# Design review: a minibinder against a DUF7053 protein

The starting design was a three-helix, 68-residue minibinder against a DUF7053 domain-containing protein from Leotiomycetes. All structures and binding outcomes here were computed, not measured.

Target sequence: MASILWSTHEVTTETPLSASATRSSALALLHDHATFQSQQPLVTHNEPISAPPKDSFLATKALSFCPEGTEPEYRSVTIEVPMGIFGTSTIVTHSAFVNTNDGMIVAFQAPMSLNGWSRWSVVKTESEGKAGLLLREQATLTGLRFLMPFVVGTEKKSHKEFQLNFAKRLESEVDGGAPGT

Starting design: DEEFEEEEEGLYEFLREVTKHLNVEELKSFLEIIITTLMAFQLFGASPSAIRFVRRIIEIFEEAARAQ

The two are predicted to dock like this:
């Protein structure tokens, strides 16, 4: 039964990349899934996992985007949140990563039927006649309706910070190539 | 972010009122639902403001438990 207590929300986050960025360097960094998971605070476990059943939400969503001859990368993240006198909450989230020609798809499944997916893309832009690159995330999030405004707000801020860090990391890698390797 | 901060204060006031009516077991269960929902979507790192938000909610629940 579709519950009136649950709702789905869409969030888009976009960040310009530096003028030195190239599409290939941005895609290479985006396809480094281990980097994507390395910044989660309170994470106690982060590991590759086996594919879930093909009829699961995670596999169904991920496989719908897979180019022929490729497989999703599945991962598990365990987050432990201290709750003071109430002990510690343990949250296990499973993710599927699919690399695409212009970016990647990430799907996730958490407890209580909380789920979502997002499309990340490196987009060519023109601003005042100058070519540039933009990192875009288009996310679809499903969860408890009364909390979803706060979920959307915090997710947007966190993913904007991630995108800014991505842009800085990308700039650093382009500039930081050492002569005399 | 002033708009989000106003919504946060509205949530805190709501939670303070609702938690007055919950025993410790109900407080823990409700808090776990809220924390799981908020943290499940922080896939690529939680911002400092998200962490502060979660901490404030935990504090409200702890205050309610102490008032038992």
């Amino acid at each position: 039964m579709a519950s009136i207590l649950w709702s789905t929300h869409e969030v888009t986050t976009e960040t310009p990349l530096s003028a030195s960025a190239t599409r290939s360097s941005a895609l290479a960094l985006l396809h480094d899934h281990a980097t994507f998971q390395s910044q989660q605070p309170l994470v106690t476990h982060n590991e590759p996992i086996s594919a879930p059943p093909k009829d699961s939400f995670l596999a169904t969503k991920a496989l719908s985007f897979c180019p022929e001859g490729t497989e999703p990368e599945y991962r598990s993240v365990t987050i432990e949140v201290p709750m003071g006198i109430f002990g510690t909450s343990t949250i296990v989230t499973h993710s599927a990563f699919v690399n695409t020609n212009d970016g990647m798809i990430v799907a996730f499944q958490a407890p209580m039927s909380l789920n979502g997916w997002s499309r990340w893309s490196v987009v060519k832009t023109e601003s005042e006649g100058k070519a540039g690159l933009l990192l875009r995330e288009q996310a679809t999030l499903t969860g408890l309706r009364f909390l979803m405004p706060f979920v959307v707000g915090t997710e947007k801020k966190s993913h904007k910070e991630f995108q800014l860090n991505f842009a800085k990391r990308l700039e650093s890698e382009v500039d930081g190539g050492a002569p005399g390797t | 972010d002033e708009e989000f901060e106003e919504e946060e204060e509205g949530l805190y006031e709501f939670l303070r009122e609702v938690t007055k009516h919950l025993n410790v077991e109900e407080l823990k269960s409700f808090l776990e639902i809220i924390i799981t929902t908020l943290m499940a979507f922080q896939l690529f790192g939680a911002s400092p403001s998200a962490i502060r938000f979660v901490r404030r909610i935990i504090e409200i629940f702890e205050e309610a438990a102490r008032a038992q």

The binder's helix 2 ran through a largely hydrophobic site, from target M83 and F86 past L114 and L147 to F108. The following loop reached target F36 and F162. Helix 1 lay against target F146 and F150, while helix 3 stretched from target T154 back to F86. Each variant was made from, and compared with, the best design at that point, called the template.

## Helix 2 and its flanking helices

Together, D1L at the binder's N-terminus and I34R and A40E in helix 2 strongly disfavored predicted binding. The complex could not be modelled with confidence. Previously, binder D1 had formed a salt bridge with target K157, I34 had touched target L147, and A40 had sat near target F108 and L114. Placing charges in hydrophobic surroundings was a likely cost.

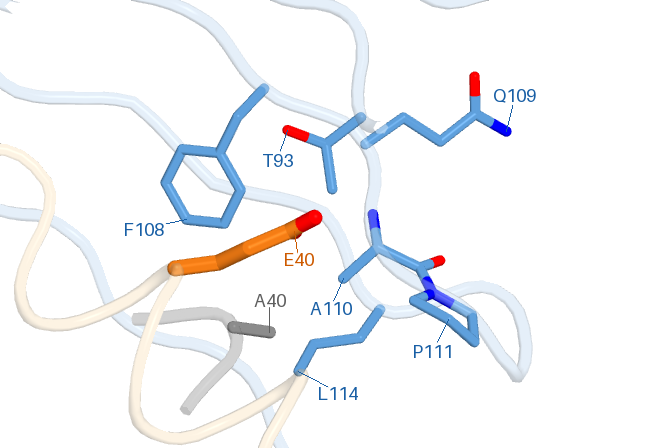
A40E near target T93, F108, A110 and L114, with the old side chain gray, the new one orange and target residues blue. Only one of the repeated predictions is pictured each time, with dashes for its possible hydrogen bonds; only those that persist from model to model count as bonds in the text.

The predicted outcome for E7F and L11N in helix 1, with E62I in helix 3, was a wash. Binder F7 added contact with target G153, while N11 kept target F150 but lost F146. Binder I62 stayed against target I85 and F86 without the glutamate's hydrogen bond, suggesting that bond was dispensable.

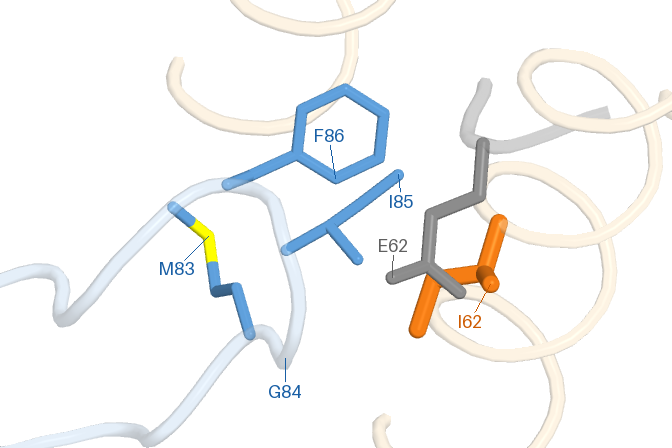
E62I beside target I85 and F86.

One would expect the helix 3 variant F53W with I58E to bind more weakly than the template. The tryptophan reached the same target residues as before, F150 and T154. The glutamate put a charge against target M83 and G84, plausibly a poor substitute for isoleucine's hydrophobic packing on the methionine.

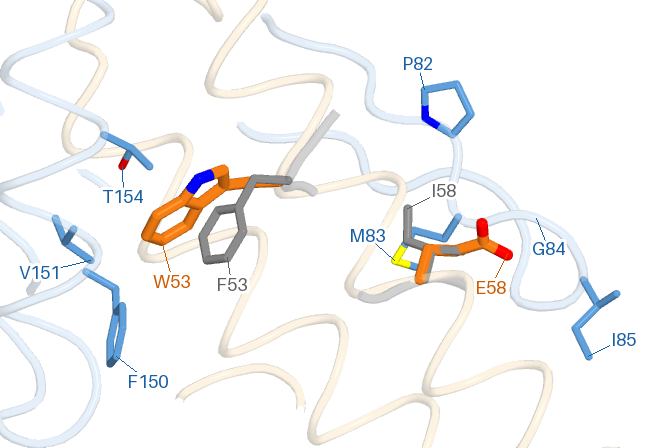
F53W and I58E with target M83, G84, F150 and T154.

Were the binder to take on F41S and E62D, the predicted result would be weaker binding. In helix 2, F41 had filled a pocket including target F108, L114, L141 and V151, which serine left largely empty. The shorter binder D62 also lost its hydrogen bond to target I85, but the vacated pocket seemed the likelier cause.

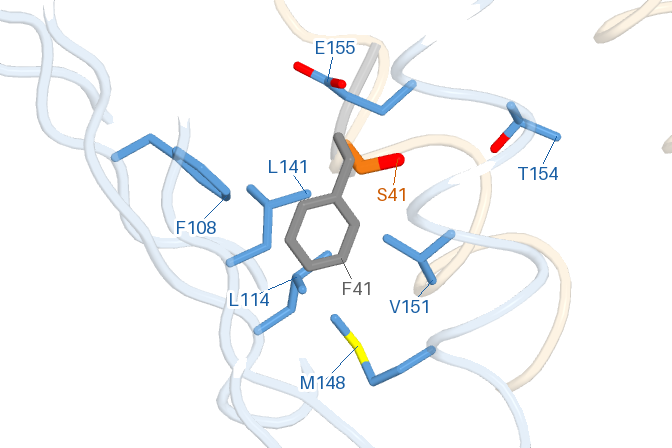
F41S among target F108, L114, L141 and V151.

E8L in helix 1 and K28M in helix 2 brought a loss in modelled complex formation. Binder position 8 still only grazed target F150, and position 28 still rested on target F86. Packing slipped elsewhere, at target M83, F86 and L147, but the replaced residues' own contacts offered no explanation.

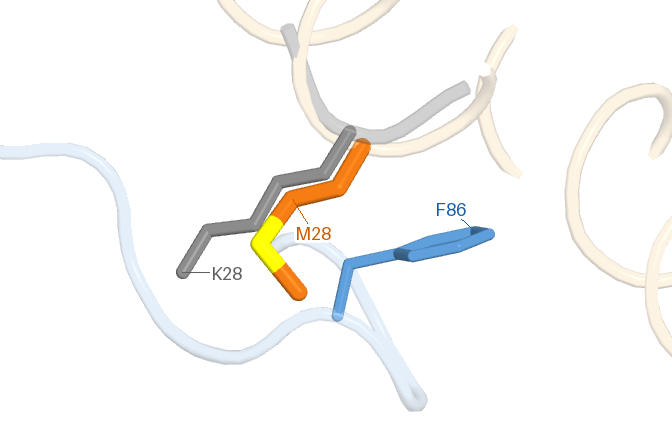
K28M beside target F86.

## The middle of helix 2 and the end of helix 3

With F4Q in helix 1 and T37H in helix 2, predicted binding improved. Binder H37 kept the threonine's packing, added target G143 and V151, and hydrogen-bonded to the backbone of target L144. Histidine's ring may suit a hydrophobic patch with an available backbone group. Binder Q4 traded target F150 and T154 for K157. Neither replacement was isolated, and both entered the template.

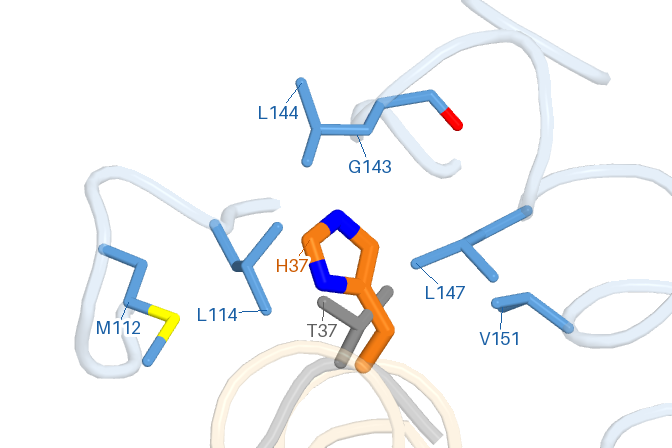
T37H among target L114, G143, L144, L147 and V151.

The combination of I33D, H37W and I58A strongly disfavored binding in the model. Binder W37 lost the hydrogen bond to target L144, D33 set a charge against target M112, and A58 no longer reached target M83. Neighboring helix 2 contacts also disappeared, perhaps displaced by the bulky tryptophan.

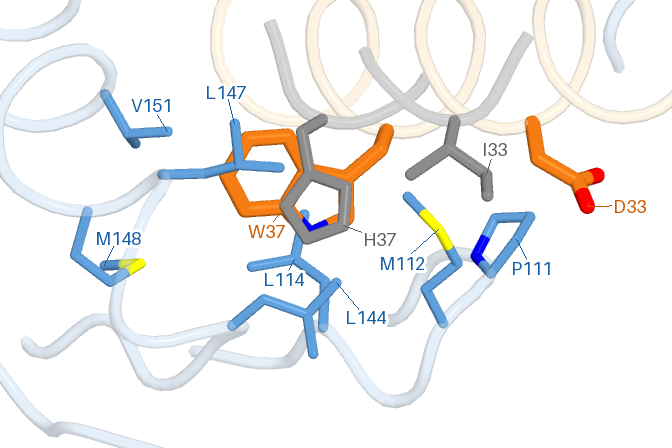
H37W and I33D with target M112, L114, L147 and M148.

Against the template, the computed outcome for H37M with the loop replacement G45N was a loss. Methionine preserved most of the histidine's packing but not its bond to target L144. Binder N45 gained contacts with target S158 and F162, though possibly at the expense of a loop shape that glycine allowed.

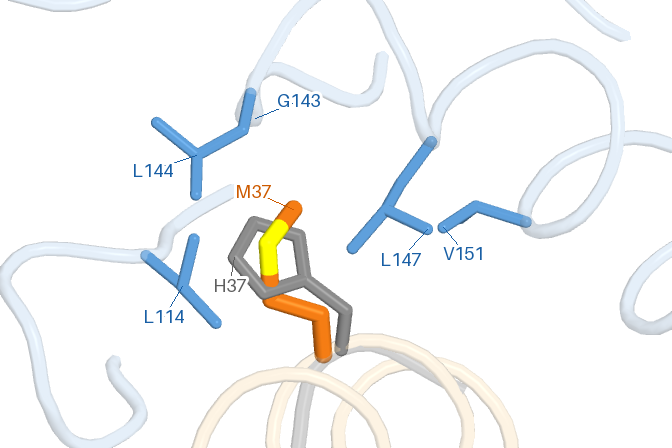
H37M among target L114, G143, L144 and L147.

The variant with E8I and F61R would be expected to bind far more weakly. Binder I8 gained packing on target F150. In helix 3, R61 still touched target F86, but a charged side chain now stood in for an aromatic partner, and binder L27 lost hold of the same ring. Disruption of this hydrophobic cluster may explain the drop.

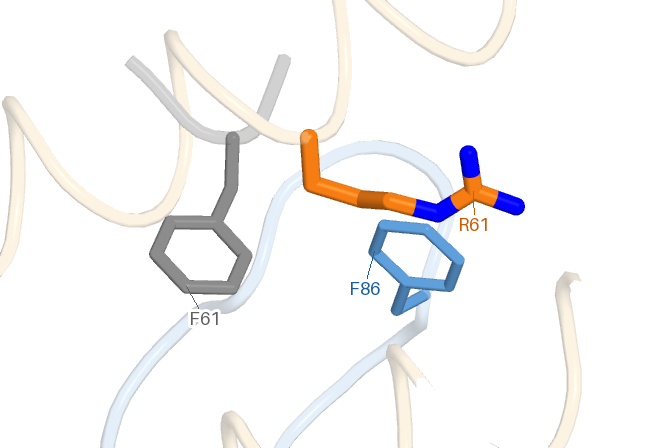
F61R beside target F86.

Giving helix 2 both I35V and H37S left predicted binding about unchanged. Binder V35 touched target M83 as well as V81, whereas S37 gave up the histidine's packing and hydrogen bond. Either the valine compensated or those contacts mattered less than they appeared to. The template kept I35 and H37.

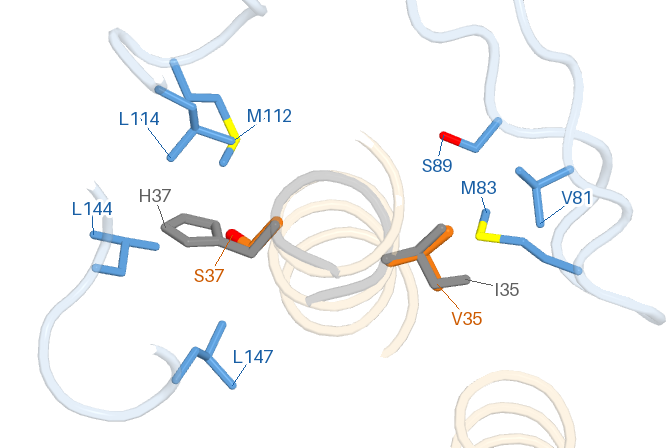
H37S and I35V with target V81, M83, L114 and L144.

## The loop after helix 2

For L43N in the loop with F61T in helix 3, the modelled consequence was weaker complex formation. Binder N43 kept target F108 but lost T93, and T61 offered target F86 a small polar group in place of a ring. Both removed hydrophobic surface, so either could have been responsible.

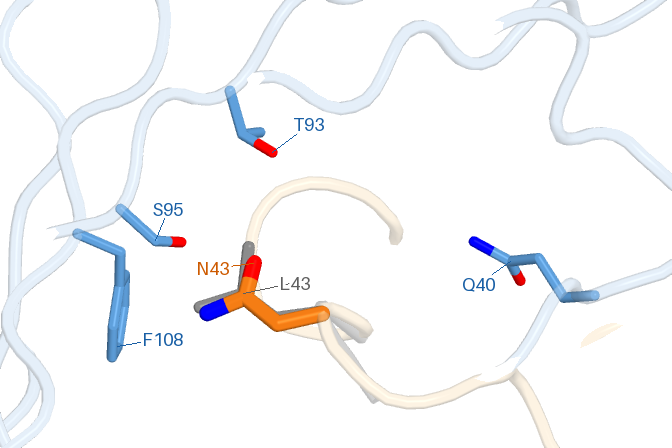
L43N near target T93 and F108.

The computed verdict on I35V, F44P and A50S was improved binding. Binder P44 gave up the phenylalanine's reach to target Q37, F97, V106 and W120, but kept F36, H159 and F162 and gained a backbone hydrogen bond with target Q40. Proline may have steadied the loop. In helix 3, S50 added a hydrogen bond to the backbone of target T154, while in helix 2, V35 again reached target M83. All three entered the template, their separate contributions unresolved.

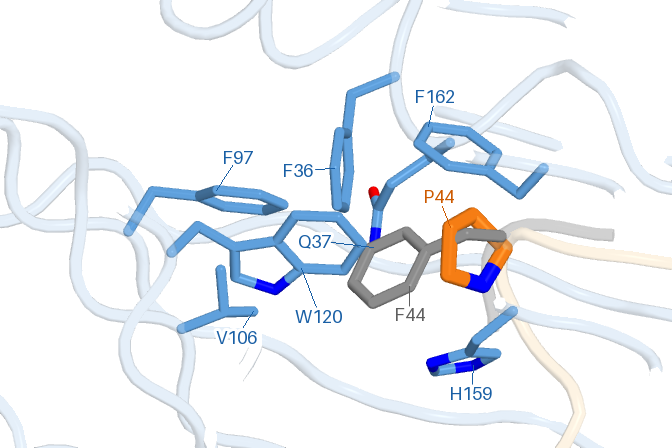
F44P with target F36, W120, H159 and F162.

G45T with A65F disfavored predicted binding. Binder T45 touched target F162 but lost the glycine's backbone hydrogen bond to target Q40, and nearby loop packing on target Q40 and P41 also went. Late in helix 3, F65 added contact with target I85. A disturbed loop was one plausible cause.

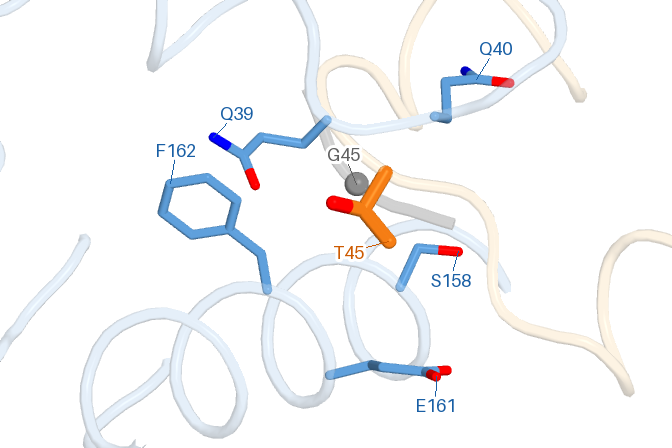
G45T near target Q40 and F162.

The predicted outcome for E32H and I33V in helix 2, combined with G45R, was a loss. Binder H32 exchanged target M83 for M112, which binder V33 still touched. Binder R45 gained a salt bridge with target E161 and a hydrogen bond to target Q39, yet the loop lost both backbone bonds to target Q40. Loop geometry may have mattered more than added contacts.

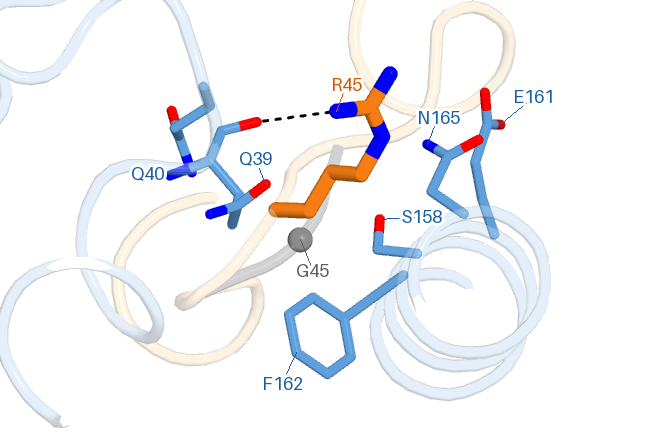
G45R among target Q39, Q40, E161 and F162.

## Helix 1 and the edges of the interface

One would expect E7R, I33V and F61D together to weaken binding greatly. Binder R7 gained packing on target P149 and F150, and V33 stayed on target M112. Binder D61 hydrogen-bonded to the backbone of target I85 but put a charge against target F86, which lost contact with binder A65. Removing that ring's aromatic partner was again a likely cost.

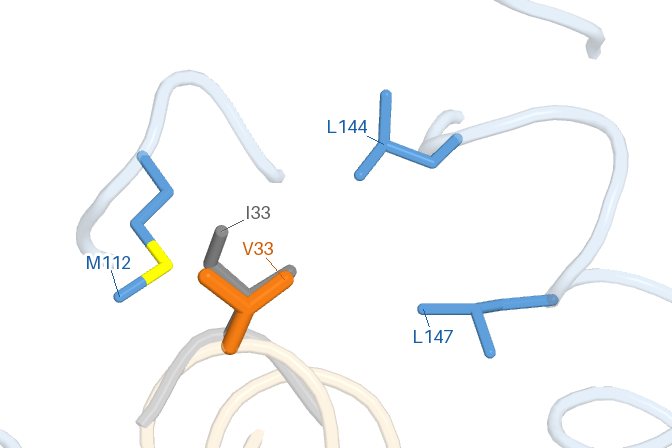
I33V near target M112, L144 and L147.

Were the template to take on Q4F, E7M and H37N, predicted binding would hardly change. Binder F4 and M7 covered target F150, while N37 lost the bond to target L144 and packing on target V151. A gain along helix 1 may have offset a loss in helix 2. The template was retained.

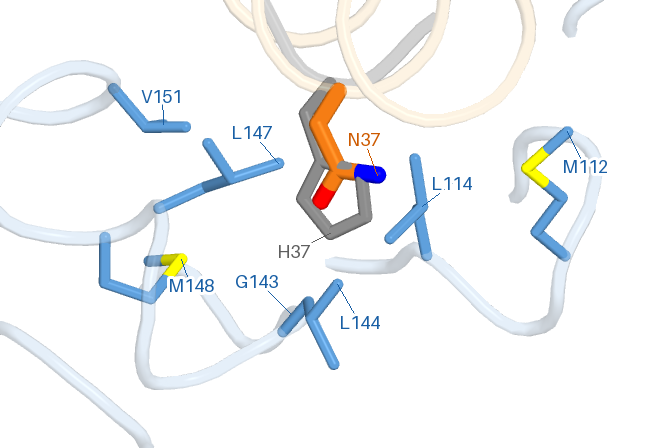
H37N among target L114, L144, L147 and V151.

L27Q in helix 2 and S49E in helix 3 made no appreciable difference to modelled complex formation, and neither was kept. Binder Q27 still lay against target F86. Binder E49 came into contact with target K157 as binder E8 lost its salt bridge there, possibly an even trade.

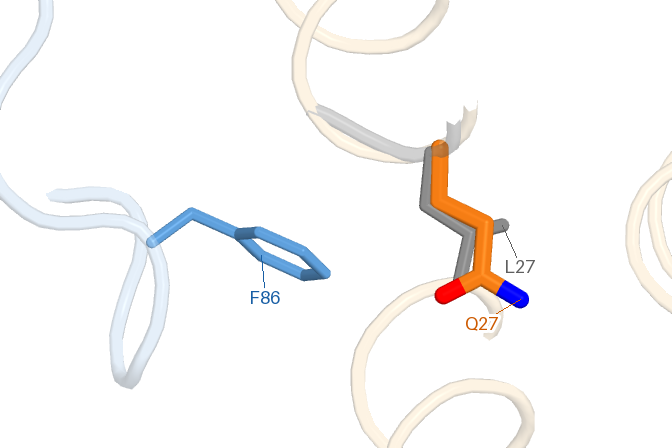
L27Q beside target F86.

For Q4F, E7M and E8Q, all in helix 1, the predicted verdict was improved binding. Binder F4 exchanged a hydrogen bond to target K157 for packing across target F150, G153, T154 and K157. Binder M7 settled on target P149 and F150, which the glutamate had scarcely reached, and Q8 gave up the salt bridge to target K157. Broader hydrophobic cover probably helped, but Q4F and E7M had been neutral alongside H37N, so keeping H37, adding Q8 or both may have mattered. All three replacements were carried forward.

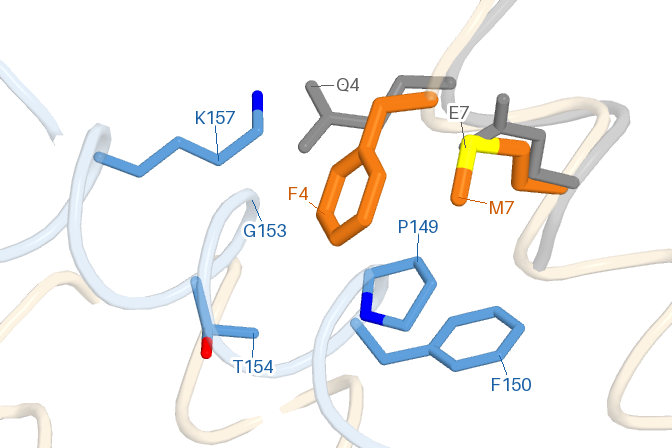
Q4F and E7M with target P149, F150, G153, T154 and K157.

## The whole interface

That variant was the best overall, with a confidently modelled interface and far better predicted binding than the start. It differed from the starting design by E7M, E8Q, I35V, T37H, F44P and A50S, position 4 having returned to phenylalanine.

Final design: DEEFEEMQEGLYEFLREVTKHLNVEELKSFLEIIVTHLMAFQLPGASPSSIRFVRRIIEIFEEAARAQ

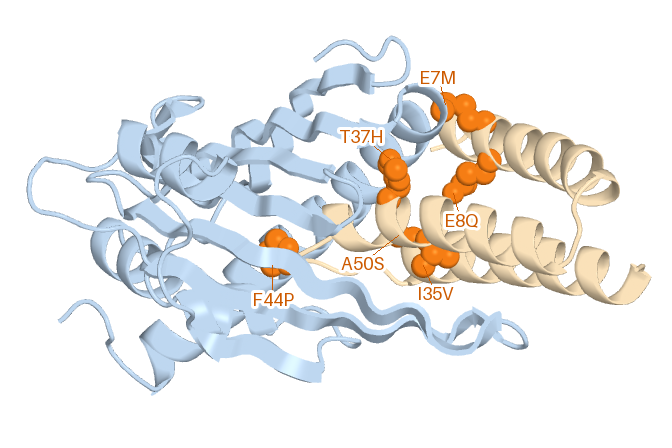
The final complex, with the target pale blue, the binder pale orange and side chains that differ from the start as orange spheres.

Because replacements always came in groups, the preferences at single positions are inferences. The predictions favored a mostly hydrophobic face on helix 2, with binder F41 in the pocket at target F108 and L114, and small, uncharged A40 beside it. Histidine at binder position 37 combined packing with a bond to target L144, although serine and asparagine appeared in neutral variants. On the flanks, the predictions favored binder F4 and M7 over target F150, I58 against target M83, and aromatic F61 against target F86. Around the loop they favored binder P44 and G45 for backbone bonds to target Q40, and small, polar S50 beside target T154.

The predictions disfavored variants that put charges at binder positions 33, 34, 40, 58 or 61, or that shrank F41 to serine. Every variant replacing binder G45 or F61 was also predicted to bind more weakly, even when the new side chain made additional contacts.